Biochemist: The target is the mobilization protein from Roseobacteraceae, possibly just one domain of it.

Target sequence: MEKRTEDVKFKVTASEKEIIERKAEKARYNTRAAYLRDSALLGAPVHLTDIALSIGQLSLLCNELLCEADESDPCNRPLSGSEAKKAVKKIMLTCDAVRHELQEITSCARI

Starting minibinder: SSLEEILEIIDEIVPNPDVKMLIALPLMFEQGSEEEREEFLRAVREHIENIKNPVVRNRFEILTSVFQEMANQ

A model of the two together, with the target as the first chain:
């Protein structure tokens, strides 16, 4: 494995630094450098990284709920009302959290 | 513009059109204009008609129906 020997340097505002640190912590990264490096190498929008993760988790849930198995699969059955309510509640709460996260990022990015 | 950013991420990350629409539903209902919301619900109903797998269609229909019940409370 290649060793990390090179530096990438840039300056940010105080509020940008605070946002970056908060995002790294929420994504469970130990350092700002590791968080930024992964984000940049992935090519994903940096300010939307947590949102992208949440949407990915929703996508996994929804794939399981919709049971993409062949209709001949004996495990295919209608969703119960309890299962559907639990699932919709989780989808709605996650979408609400995503929306609030984006609002927080947008207000911090304003100049 | 924030709705557009989230929808762009969904479009890029979520390949399954059934799943994409299911995730977008609460976002469009809450942040869309009344006109956009109604247009999206019309698109959802059309989408249900075009789902070929009857198990997937039934589950999609149940989930969207439950969403509408909960959203109206």
């Amino acid at each position: 494995m290649e060793k990390r020997t090179e530096d990438v340097k840039f300056k940010v505002t105080a509020s940008e630094k605070e946002i970056i640190e908060r995002k790294a912590e929420k994504a469970r990264y130990n350092t700002r450098a590791a968080y930024l490096r992964d984000s940049a190498l992935l090519g994903a929008p940096v300010h939307l990284t947590d949102i992208a993760l949440s949407i990915g988790q929703l996508s996994l849930l929804c794939n399981e709920l919709l049971c993409e198995a062949d209709e001949s699969d004996p495990c295919n059955r209608p969703l119960s009302g309890s299962e559907a309510k639990k699932a919709v509640k989780k989808i709605m709460l996650t979408c609400d959290a995503v929306r609030h996260e984006l609002q927080e990022i947008t207000s911090c990015a304003r100049i | 513009s924030s709705l557009e950013e989230i929808l762009e991420i969904i479009d890029e990350i979520v390949p399954n059109p059934d799943v994409k629409m299911l995730i977008a539903l609460p976002l469009m209902f809450e942040q869309g204009s009344e006109e956009e919301r109604e247009e999206f619900l019309r698109a959802v109903r059309e989408h249900i008609e075009n789902i070929k797998n009857p198990v997937v269609r039934n589950r999609f229909e149940i989930l969207t129906s439950v969403f509408q019940e909960m959203a109206n409370q």

Structural biologist: All structures and binding effects here are computed predictions, not measurements.

Biochemist: What does Ile23Glu/Phe67Leu do to the binder?

Structural biologist: It scores far below the starting design, with no reliable binding pose. Originally, Ile23 rests against target Leu58 and Ser59, and Phe67 against target Val88 and Met92. Burying a charge beside a leucine is probably costly, but the two changes aren't separated.

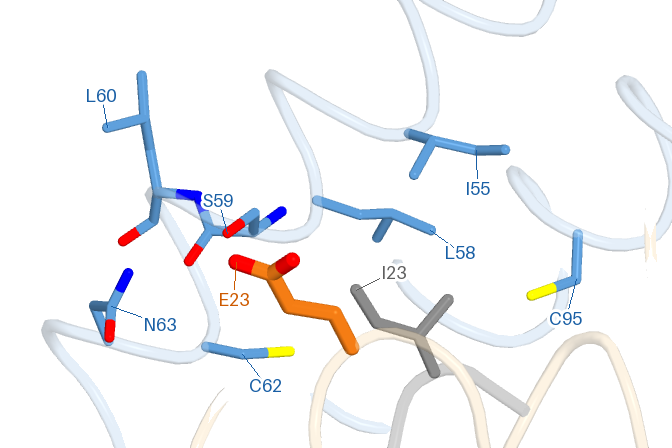
Ile23Glu overlaid on the earlier pose near target Leu58 and Ser59, with the old side chain gray, the new one orange and target residues blue. Each close-up shows one of several predicted models, with close polar atoms joined by dashes; only those that persist from model to model count as bonds in the text.

Biochemist: And Val14Ile/Glu30Asp/Gln31Arg/Phe67Val?

Structural biologist: Predicted affinity decreases sharply. Ile14 shifts from target Ser59 to Ile55, and Val67 no longer reaches target Met92. Asp30 loses the salt bridge to target Arg99, while Arg31 puts a positive charge beside that arginine, so electrostatics may contribute.

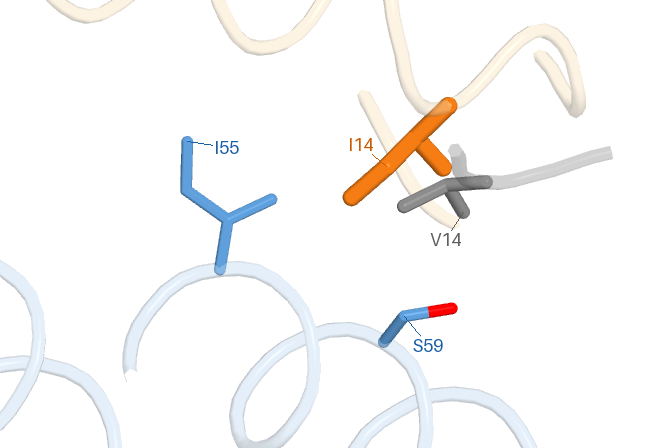
Val14Ile with target Ile55 and Ser59.

Biochemist: How does Glu5Trp/Asn16Leu/Gln31Asp/Val55Asn fare?

Structural biologist: It scores about level with the parent sequence, which stays. Trp5 covers target Leu48, Leu102, Ile105 and Thr106, where glutamate made little contact, and Asp31 pairs with target Arg99. But Leu16 gives up a hydrogen bond to target Glu68, and Asn55 loosens the packing on target Glu71 and Asn76. Gains and losses may cancel.

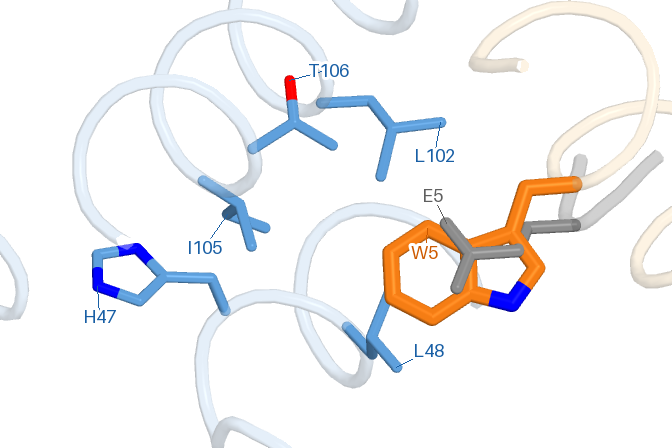
Glu5Trp with target Leu48, Leu102, Ile105 and Thr106.

Biochemist: What about Asn16Ala/Val19Ala/Leu63Ile/Phe67Leu?

Structural biologist: That is a much poorer predicted binder, and its placement is uncertain. In the parent sequence, Val19 meets target Ser59, Cys62 and Asn63, and Leu63 meets target Leu65, Leu79 and Ala84. Trimming or reshaping several interface side chains at once plausibly leaves gaps.

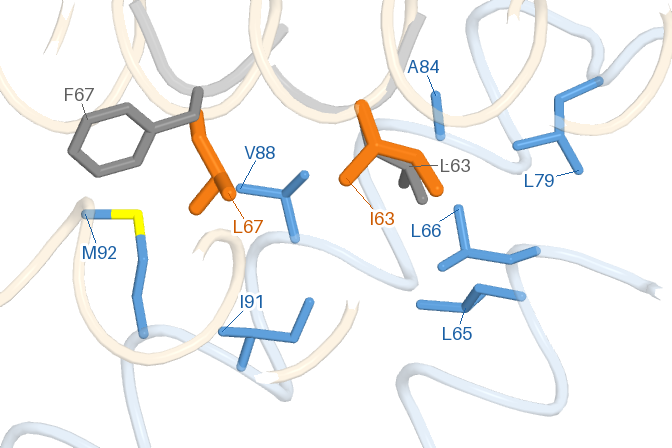
Leu63Ile/Phe67Leu with target Leu65, Leu79, Val88 and Met92.

Biochemist: Next is Arg59Val/Phe60Leu.

Structural biologist: The pair is predicted to destabilize the complex greatly, leaving no trustworthy pose. Binder Arg59 normally hydrogen-bonds to the backbone of target Leu65 and Arg77 and lies against Leu66, Cys67 and Leu79. Valine's side chain cannot make those bonds. Shrinking Phe60, which touches target Leu66, may also matter.

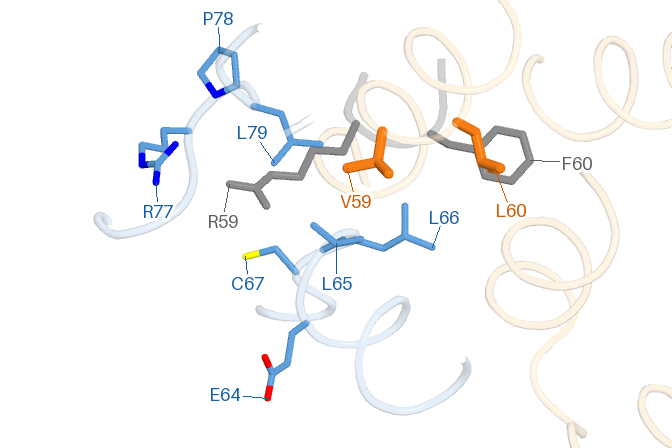
Arg59Val/Phe60Leu superimposed on the earlier pose near target Leu65, Leu66 and Arg77.

Biochemist: What happens with Ile9Asn/Arg59Ala?

Structural biologist: It falls far below the parent sequence in score and has no dependable pose. Alanine lacks the arginine's reach and hydrogen bonding. Asparagine also makes position 9 polar, where isoleucine sat among nonpolar target Leu48, Ala52 and Ile55. Either could be responsible.

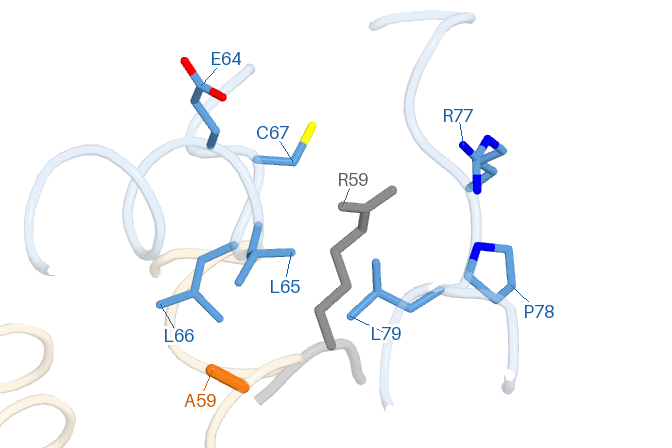
Arg59Ala overlaid on the earlier pose beside target Leu65, Arg77 and Leu79.

Biochemist: And the step with Asn16His/Pro26Met/Val55Thr/Met70Glu?

Structural biologist: Predicted affinity decreases. Glu70 gains a salt bridge to target Lys85, and Met26 a backbone hydrogen bond to target Arg99. However, Met26 loses proline's contacts with target Met92 and Cys95, His16 drops the bond to target Glu68, and Thr55 only grazes the target loop. The new polar contacts apparently don't compensate.

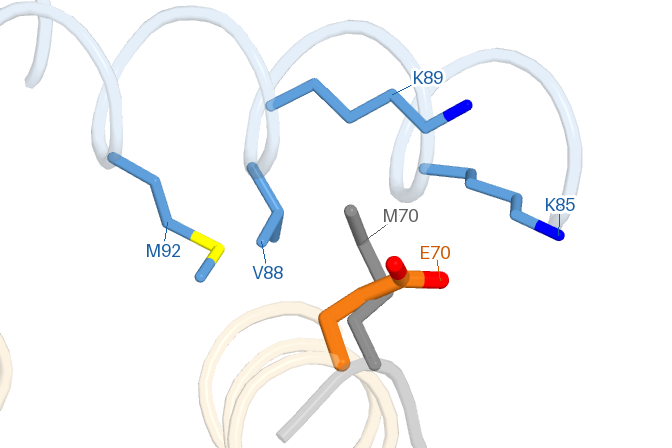
Met70Glu with target Lys85, Val88, Lys89 and Met92.

Biochemist: How about Ser2Asn/Val19Asp/Glu30Val/Phe67Ile?

Structural biologist: It is a far poorer predicted binder that cannot be placed with confidence. Asp19 would press a charge against the target helix around Cys62, and Val30 cannot form the salt bridge to target Arg99. Both are plausible causes, though neither is isolated.

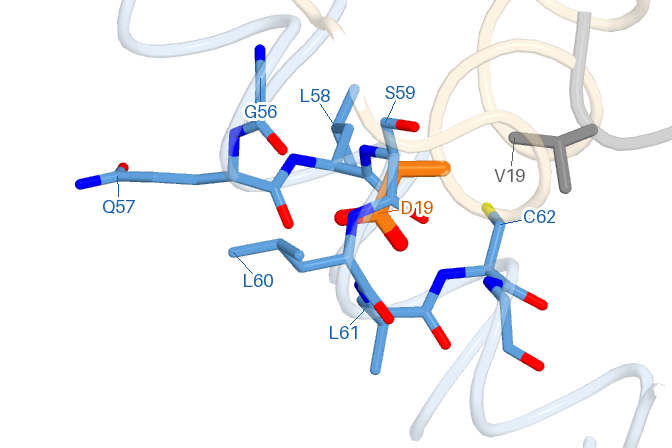
Val19Asp superimposed on the earlier pose near target Ser59, Cys62 and Asn63.

Biochemist: What does Pro26Ala/Leu63Phe give?

Structural biologist: It scores below the parent sequence. Phe63 keeps leucine's neighbours and adds target Leu66, Ala87 and Val88, while Ala26 largely withdraws from target Ile91, Met92 and Cys95. The ring may be too bulky here, but the contacts don't settle which change is responsible.

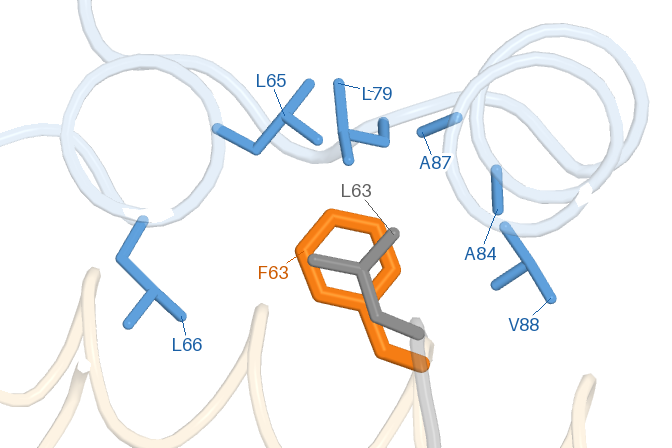
Leu63Phe among target Leu65, Leu66, Leu79, Ala84, Ala87 and Val88.

Biochemist: And Leu27Phe/Pro54Val/Val55Ala/Arg59Phe?

Structural biologist: These are predicted to destabilize the complex severely, with no convincing pose. Positions 54 and 55, which met target Glu71, both change. Phenylalanine at 59 offers bulk but no side-chain hydrogen bonds, which suggests that size alone cannot replace the arginine.

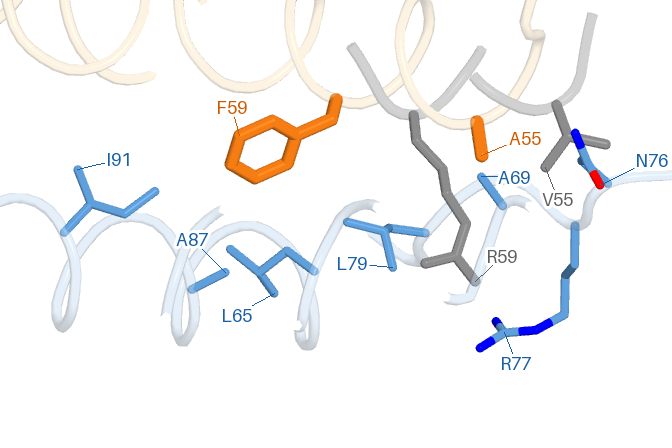
Arg59Phe/Val55Ala with target Leu65, Asn76, Arg77 and Leu79.

Biochemist: What about Glu5Phe/Pro26Ala/Leu27Phe/Asn53Arg?

Structural biologist: Predicted affinity increases, and this becomes the parent sequence. Phe5 settles on target Leu48 and Leu102, which glutamate hardly reached. Phe27 extends from target Cys95 to Leu58 and Val98, and Arg53 adds a hydrogen bond to the backbone of target Ala69. Ala26 again makes little contact. Aromatic rings covering nonpolar surface probably help, though the four changes share the credit.

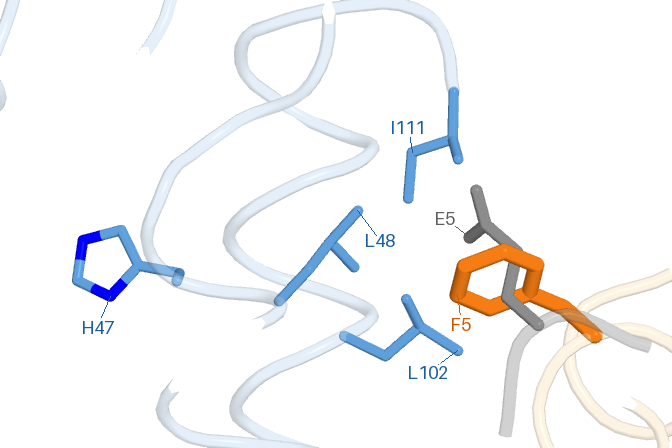
Glu5Phe with target His47, Leu48 and Leu102.

Biochemist: From there, how does Ile23Phe/Glu69Met do?

Structural biologist: It scores far below the new parent sequence. Position 69 scarcely reaches target Lys85 in either form, so suspicion falls on Phe23. It retains target Leu58, Ser59 and Cys62 and adds Ile55, so lost packing there isn't the explanation. The site may be too tight for a ring.

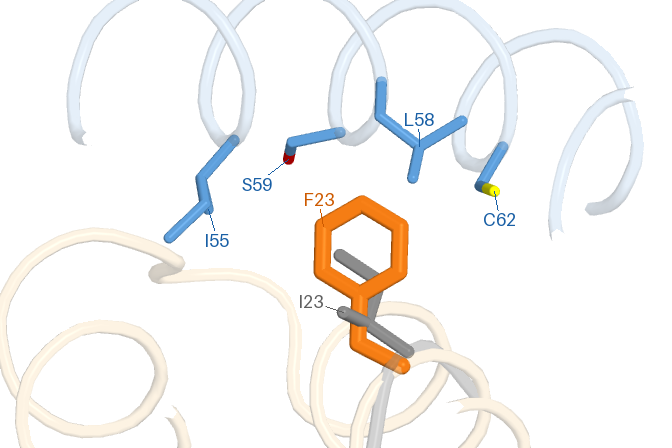
Ile23Phe against target Ile55, Leu58, Ser59 and Cys62.

Biochemist: And Gln31Met/Val56Thr?

Structural biologist: That is a better predicted binder, and both changes carry forward into the parent sequence. Threonine, similar in shape to valine, keeps the packing on target Leu66 and adds a hydrogen bond to its backbone, which may help. Met31 lies against target Arg99, as glutamine did. Binder Arg53 meanwhile switches to the backbone of target Cys67.

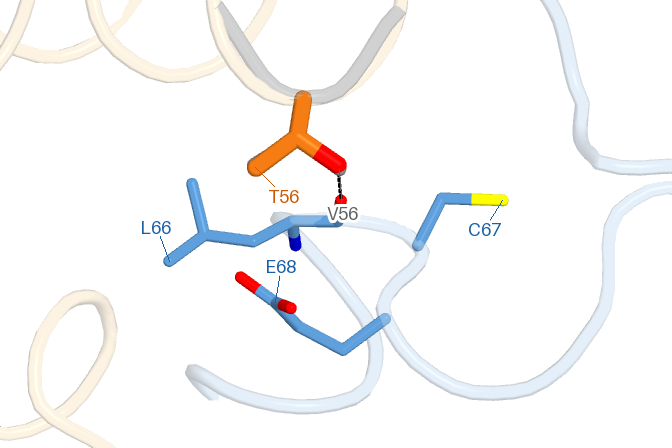
Val56Thr with target Leu66, Cys67 and Glu68.

Biochemist: What comes of Asp18Asn/Arg53Asn/Thr56Val/Ile62Val?

Structural biologist: Predicted affinity is essentially unchanged, so the parent sequence stands. The bonds from positions 53 and 56 to the target backbone vanish, and Val62 retreats from target Leu79. However, Asn18 removes a negative charge near target Glu68, and binder Asn16 regains its bond to that glutamate. Either these offset the losses or the lost bonds matter little.

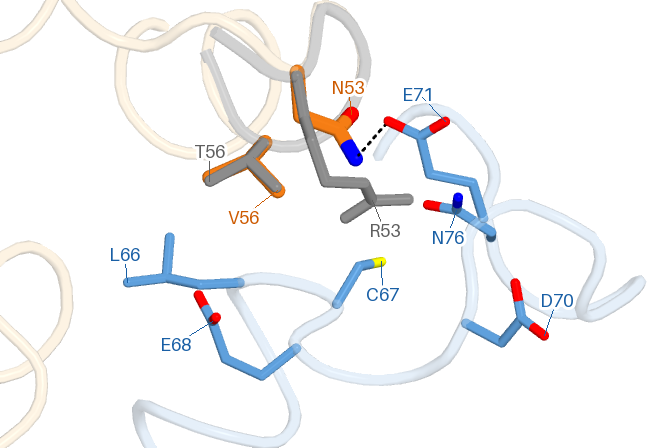
Arg53Asn/Thr56Val near target Leu66, Cys67 and Glu68.

Biochemist: How does Asn16Gln/Phe29Arg/Thr56Glu/Arg59Pro compare?

Structural biologist: Predicted affinity decreases steeply, and no pose is reliable. Proline removes the arginine's bonds to the backbone of target Leu65, Cys75 and Arg77, and may distort the binder's helix. Glu56 also brings a charge to where threonine met target Leu66.

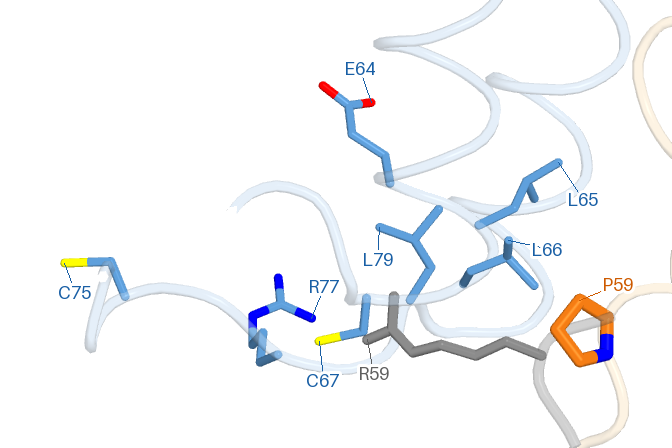
Arg59Pro with target Leu65, Cys75, Arg77 and Leu79.

Biochemist: And Ile10Tyr/Val14Leu/Ala26Ile/Arg53Phe?

Structural biologist: The set is predicted to destabilize the complex substantially. Tyr10 joins Leu14 at target Ser59, while binder Ile13 loses target Ala52 and Ile55, perhaps through crowding. Ile26 gains packing on target Ile91 and Cys95, but Phe53 trades the backbone bond to target Cys67 for contact with Glu68.

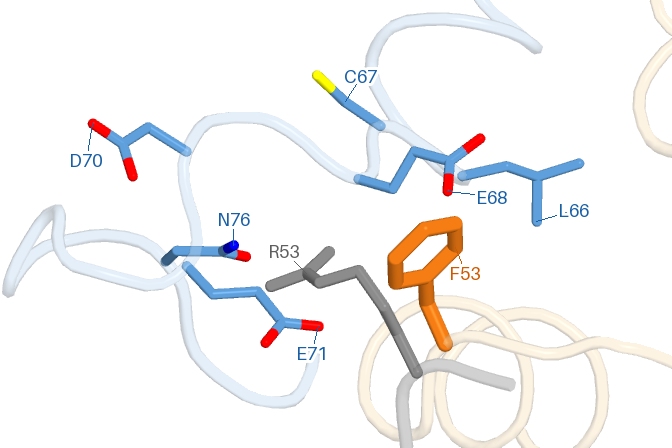
Arg53Phe near target Cys67 and Glu68.

Biochemist: What about Phe67Ile/Met70Glu?

Structural biologist: It scores roughly the same as the parent sequence and isn't adopted. Both residues still touch target Val88, but Ile67 loses target Ile91 and Met92, and Glu70 loses target Lys89. The ring at 67 seems dispensable in this setting, so its removal may not explain the earlier drops.

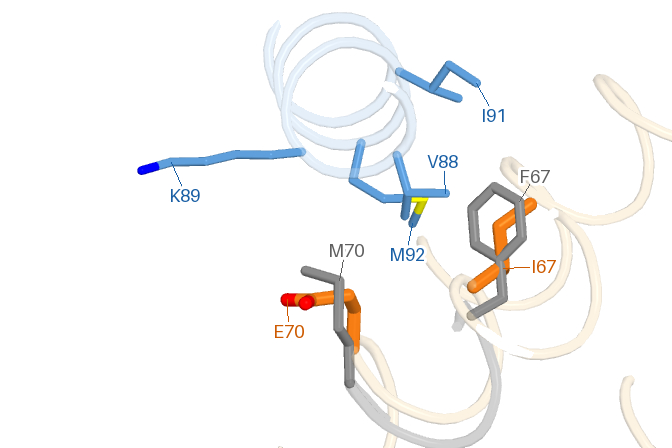
Phe67Ile/Met70Glu with target Val88, Lys89, Ile91 and Met92.

Biochemist: Which design is best overall?

Structural biologist: The one carrying Glu5Phe/Pro26Ala/Leu27Phe/Gln31Met/Asn53Arg/Val56Thr. It scores above the starting design, and its interface is predicted with confidence.

Final sequence: SSLEFILEIIDEIVPNPDVKMLIALAFMFEMGSEEEREEFLRAVREHIENIKRPVTRNRFEILTSVFQEMANQ

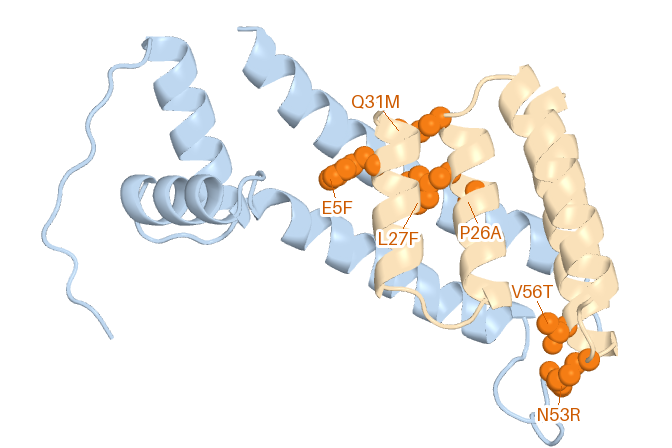
The final complex, target pale blue and binder pale orange, with side chains that differ from the start as orange spheres.

Biochemist: So what does this target want from a binder?

Structural biologist: The predictions favor nonpolar coverage of its helices. On the binder, that means aromatic rings at 5, over target Leu48 and Leu102, and at 27, over target Leu58, Cys95 and Val98. It also means moderate aliphatic side chains at 9, 10, 14, 19, 23 and 63, while 67 and 70 appear more tolerant.

Among polar residues, they favor Arg59 bonding to the target backbone and Glu30 pairing with target Arg99. Every variant lacking either scores far lower, though always with other changes present. Arg53 and Thr56 suit the backbone around target Leu66 and Cys67 but seem optional. The predictions argue against charges at binder positions 19 and 23, rings at 10, 23 and 63, and a positive charge beside target Arg99.